# A nanobody against endoribonuclease YbeY

A phenylalanine stands out among the many acidic side chains at this site on YbeY, an endoribonuclease from Candidatus Uhrbacteria. The target sequence may represent a single domain of the protein. All structures and outcomes here reflect a prediction model's view of the interface, and none is a laboratory measurement.

Target: MITFEIEQDLVPKSSRLSGERLAAIAHAVSMREGADRGTIGVSFVDDAEIQRLNRLYRNKDKVTDVLSFASDYVEQTGHLGDVIIDFAQAERQAEGDIELELTDLLVHGILHVLGYDHEEPTDAERMFPLQDAIVADVL

Starting nanobody: QVQLQESGGGLVQAGGSLRLSCAVSGITRTISWAYWYRQAPGKQRELVAIILKDGSTLYADSAKGRFTISRDNTKNTVYLQMDNLKPEDTAVYYCNASILLKAYWGQGTQVTVSS

This is the structural model for those sequences.
């Protein structure tokens, strides 16, 4: 069972992920990915901070919508990793449904923390339909 | 409702080029991700190229360096530019695209490359 440590102070109250939505996401991920246990940190940052992190850890000096970091110390800490979302970028790309967009970005980040990637075509072909299925379960 | 229509196939000599289009209609949201697949007679369908929501692209080994996937969100259209075509590229080409968490397939367009 996955749990979240989430900080949403930067997100307007009307756009925040509810506790019900977060519980549904944790459940939907656990149902499809088995009995993984641990905590995922979730935070929202602005364009400047996500660009700084993207440069520091990805060598890309540009804004991105989400960054994910898997932990090397899961067995010692119970911490699976972190998902960092740029709320301003999410707003720009949401097409009128910010709650759906934040859900999609969070699920994407969680799957990366759990070891999925899309570096190769076969990996992407596995990851993106799964991401869509998990998001559909939550809605 | 949502419909995907491929076009741009046809007969071309080896070394030639074709540009396939996948026009998506009946949508209220942009395409999330899109794939081009192909299926030659008597063979299994194989992945050719992927374009993601952020515009990043991935290619199967058979397509790298010769094919380019792209998209135009103002026309809701995904493209496959195929250069330096070979007889082994002969196949029906299909687009597959996700809109609002559901994947849709086109009917396919025939590409025939003569030697």

Residues are numbered sequentially along each chain, without an antibody numbering scheme. At the start, the binder's CDR1 reaches both the target's loop residue E95 and the helix carrying F128 and D132. CDR3 meets that helix too, while CDR2 and the framework cover the target's P121. Each mutant is made from, and compared with, the best design so far.

## CDR1 and the acidic surface

Q: What happens with S32K in CDR1 and Y59F in CDR2?

A: This mutant is expected to be a much stronger binder, and it becomes the best design so far. The binder's S32 has no consistent partner, whereas K32 forms salt bridges with the target's D104 and D132. Nearby, binder W33 exchanges its hydrogen bond to D132 and its packing on P129 for packing on Q131 and D132, and binder Y35 stops packing on E125. Position 59 only grazes the target's P121 with either ring, so the likely source of the gain is the positive charge placed between two carboxylates.

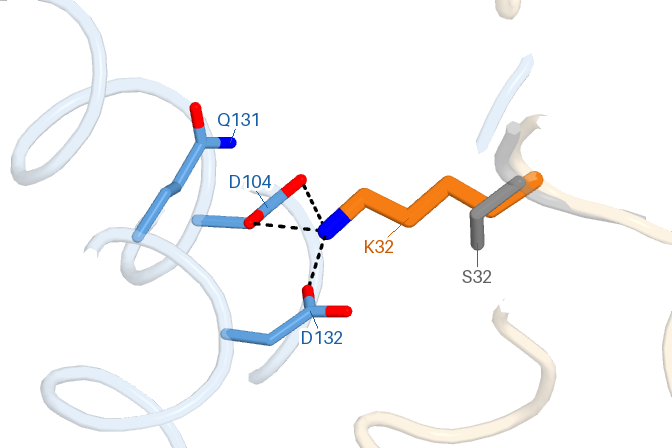
S32K is shown near target D104, Q131 and D132, with the old side chain gray, the new one orange and target residues blue. The close-ups each come from a single predicted structure, whose polar contacts are dashed; the description keeps to bonds found in a majority of the models.

Q: How does W33F in CDR1 fare?

A: It scores below the best design so far and is dropped. Tryptophan lies against the target's F128, Q131 and D132, but phenylalanine reaches only F128. The smaller ring probably covers too little of the helix while offering nothing in return. Binder R29 also trades its salt bridge with E95 for a hydrogen bond to that residue's backbone.

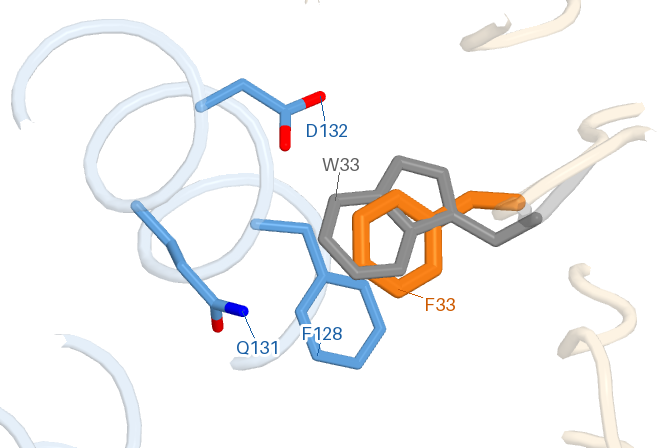
W33F is shown with target F128, Q131 and D132.

Q: What does F59W do in CDR2?

A: The substitution is predicted to be harmless, but brings no gain, so F59 stays. Both rings merely brush the target's P121, which suggests that the added bulk finds no surface to cover.

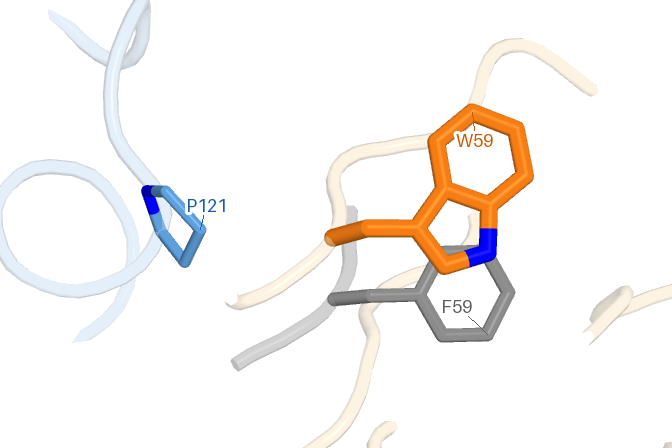
F59W is shown with target P121.

Q: What about R29L and T30Y together in CDR1?

A: The modelled interface deteriorates sharply, and the pair is discarded. Beforehand, binder R29 hydrogen-bonds to the target's A94 backbone and both packs against and forms a salt bridge with E95. Binder T30 rests on E95 and hydrogen-bonds to it through backbone and side chain. The mutant cannot be placed reliably, so its contacts are unknown. Losing a positive charge and a small hydroxyl side chain beside a glutamate is a plausible cause, but neither substitution is isolated.

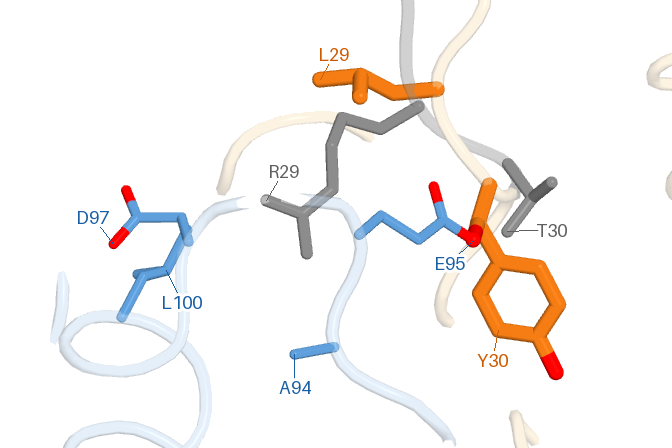
R29L and T30Y are shown with target A94, E95, D97 and L100.

Q: How does W33R compare?

A: It is superior by the score and is carried forward. Arginine gives up tryptophan's packing on the target's Q131 and D132, but still lies against F128 and adds a salt bridge to D132. It seems to suit this mixed surface because its long side chain can cover a ring and also deliver a charge to the neighbouring aspartate.

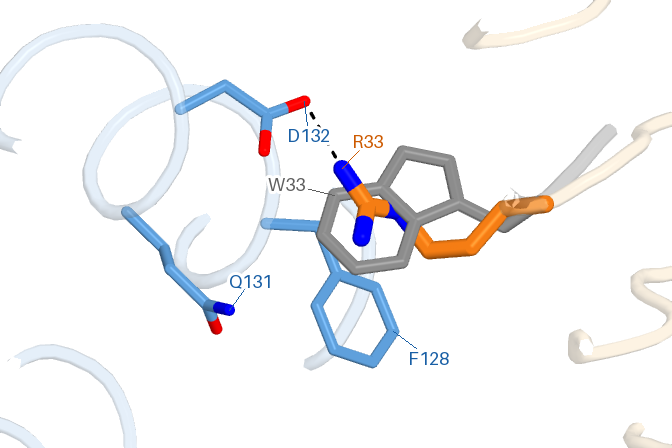
W33R is shown with target F128, Q131 and D132.

Q: What follows from T30S in CDR1 with K53R in CDR2?

A: The modelled interface improves, making this the best design so far. Binder S30 retains threonine's hydrogen bonds to the target's E95, though not its packing. In the parent, binder K53 hydrogen-bonds to the Q93 backbone and pairs with E95. R53 instead packs against Q93 and forms a salt bridge with the target's E101. This may spread the binder's charges more usefully over the acidic surface, but the credit belongs to the pair.

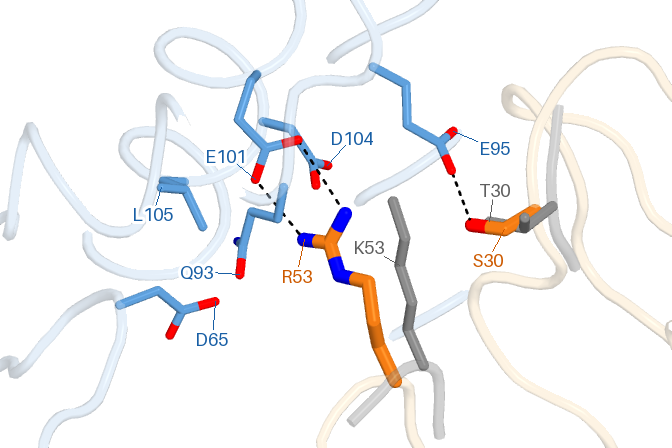
K53R and T30S are shown with target D65, Q93, E95, E101, D104 and L105.

Q: What is the effect of R29Y with R33V?

A: The mutant is expected to be a weaker binder and is not kept. Binder Y29 leans on the target's E95 as arginine does, and V33 still meets F128, but the salt bridge from position 33 to D132 disappears. That loss is a reasonable explanation, although removing the charge at 29 may contribute.

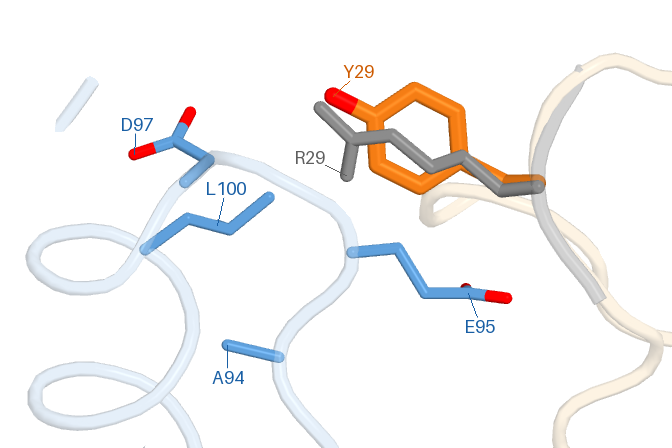
R29Y is shown with target A94, E95, D97 and L100.

## CDR2, CDR3 and the target helices

Q: How do I50T in CDR2 and L101P in CDR3 fare?

A: Together they are predicted to be very harmful, and both are dropped. Binder I50 packs against the target's P121, a contact the smaller, more polar threonine does not sustain. Binder L101 spans D132, V135 and A136, whereas proline touches only L139. Among other shifts, framework residue Y37 loses its hydrogen bond to the target's E125. Two hydrophobic contact areas are disturbed at once, so either could account for the decline.

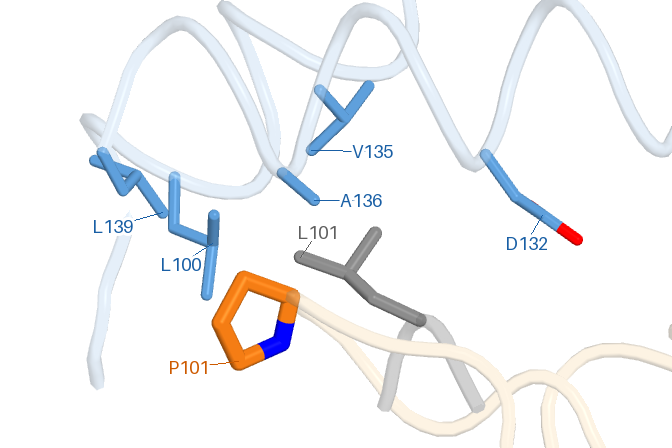
L101P is shown with target L100, D132, V135, A136 and L139.

Q: What does F59Y, restoring the original residue, do?

A: The mutant scores level with the best design so far, and F59 remains. Either ring only skims the target's P121. The hydroxyl seems unimportant, which supports S32K as the source of the first mutant's gain.

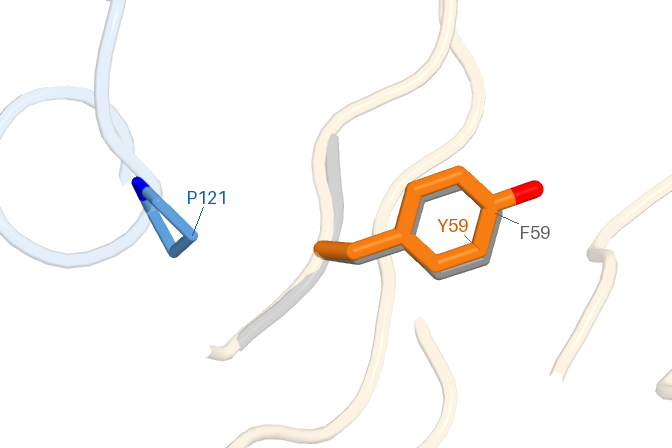
F59Y is shown with target P121.

Q: What happens with K32R in CDR1 and S98L in CDR3?

A: This mutant is far inferior by the score and is set aside. Binder K32 bridges the target's D104 and D132, while R32 pairs with D104 and E101. Binder S98 hydrogen-bonds to D132, but leucine has no hydroxyl and hardly reaches it. Binder L101 also loses its packing on D132 and V135, and binder Y37 its bond to E125. Stripping several partners from D132 probably matters, though the two substitutions cannot be judged separately.

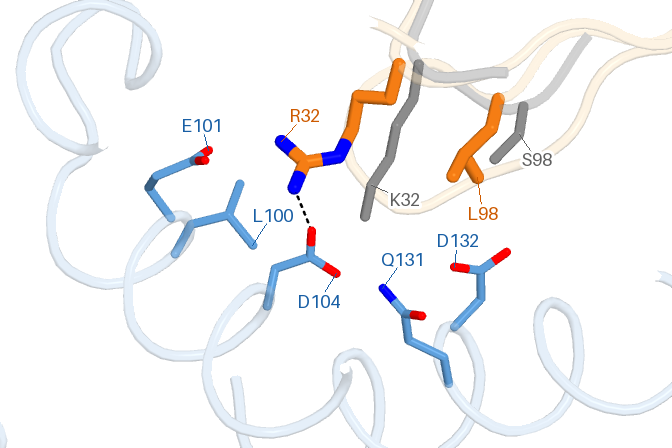
K32R and S98L are shown with target L100, E101, D104, Q131 and D132.

Q: How about S30G with L101Y?

A: The modelled interface is about as good as before, and neither substitution is adopted. Binder G30 keeps the backbone hydrogen bond to the target's E95 but loses the side-chain one. Binder Y101 still covers D132 and V135, leaving A136 and reaching the target's L100 and D104. Both changes may be tolerated, or a gain may offset a loss.

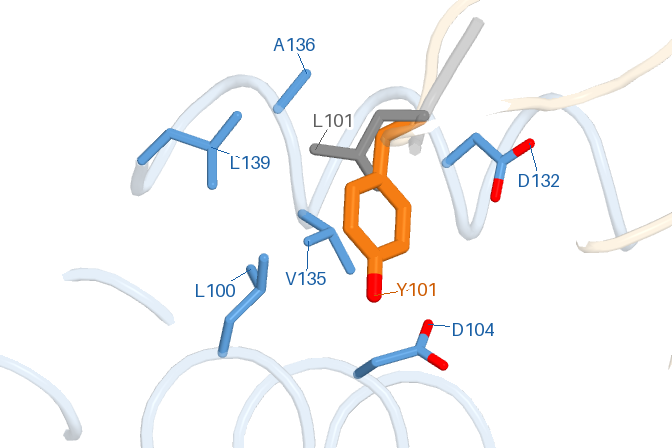
L101Y is shown with target L100, D104, D132, V135, A136 and L139.

Q: What comes of R33F with S98Q?

A: A much weaker binder is expected, so the best design so far stands. The substitutions remove binder R33, which covers the target's F128 and pairs with D132, and binder S98, which hydrogen-bonds to D132. No trustworthy binding arrangement emerges for the mutant. Phenylalanine cannot form the salt bridge, and glutamine may be too long to replace serine, but these are inferences from the parent's contacts.

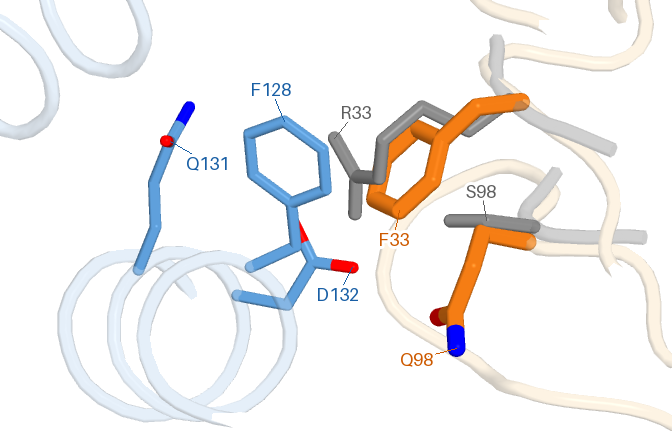
R33F and S98Q are shown with target F128, Q131 and D132.

Q: What does T57A do in CDR2?

A: It is predicted to be harmless, with no benefit, and T57 is retained. Neither side chain makes lasting contact with the target, so there is apparently little to gain or lose.

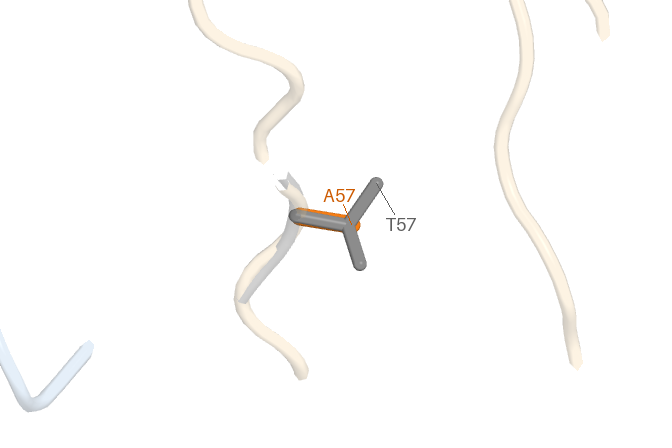
T57A is shown with no target residue close enough to be drawn.

Q: How do R53S and L101V compare?

A: The pair scores about the same as the best design so far and is not carried forward. Binder S53 loses arginine's contacts with the target's Q93 and E101. Binder V101 keeps leucine's packing on D132, V135 and A136 and adds L139, while binder R29 shifts from packing on E95 to bonding with the A94 and E95 backbone. Either the salt bridge at 53 is dispensable or these new contacts compensate.

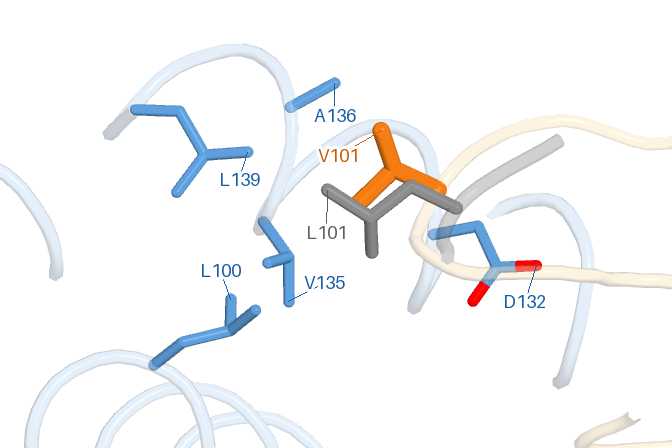
L101V is shown with target L100, D132, V135, A136 and L139.

Q: What is the result of I50S in CDR2?

A: The modelled interface deteriorates greatly, and I50 stays. Serine loses isoleucine's packing against the target's P121. Binder L52 picks up a contact with H118, and binder D61 comes close to the like-charged E120. This single substitution suggests that P121 needs hydrophobic cover, consistent with the lost contact in the I50T mutant.

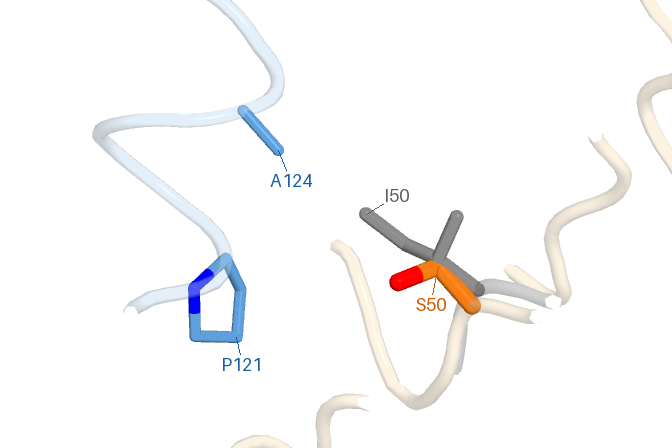
I50S is shown with target P121 and A124.

## The whole interface

The overall best design carries T30S, S32K, W33R, K53R and Y59F. It scores far above the starting nanobody, and its interface is predicted with confidence.

Final nanobody: QVQLQESGGGLVQAGGSLRLSCAVSGITRSIKRAYWYRQAPGKQRELVAIILRDGSTLFADSAKGRFTISRDNTKNTVYLQMDNLKPEDTAVYYCNASILLKAYWGQGTQVTVSS

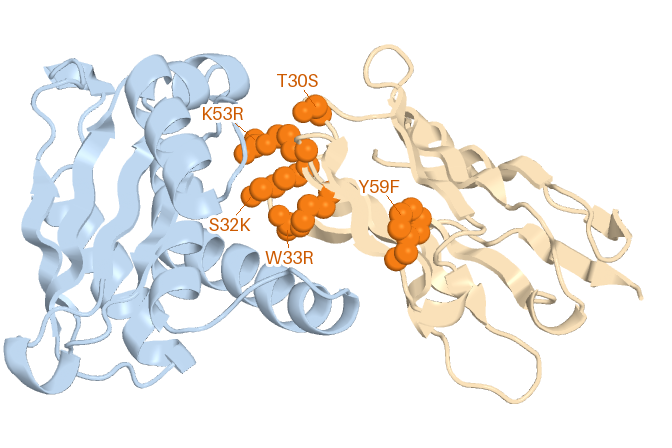
The final complex has the target in pale blue, the binder in pale orange and the side chains that differ from the start as orange spheres.

## What this target wants

The predictions favor positive charge and hydrogen bonding around the target's D132: lysine at binder position 32, which also reaches D104, arginine at 33, which also covers F128, and serine at 98. They also favor hydrophobic packing, with isoleucine at 50 against P121 and leucine at 101 along the helix at V135. Valine and tyrosine appear acceptable at 101, though each is tested only in a pair.

At the target's E95 loop, the favored design has arginine at binder position 29 and a small residue at 30 whose backbone bonds to the glutamate. Arginine at 53 suits the target's E101 but may be optional, and positions 57 and 59 are indifferent to the substitutions tried.

The predictions argue against a small polar residue at 50 and phenylalanine at 33. Valine at 33, larger residues at 98, proline at 101, and leucine at 29 with tyrosine at 30 also look risky, although that evidence comes from paired substitutions.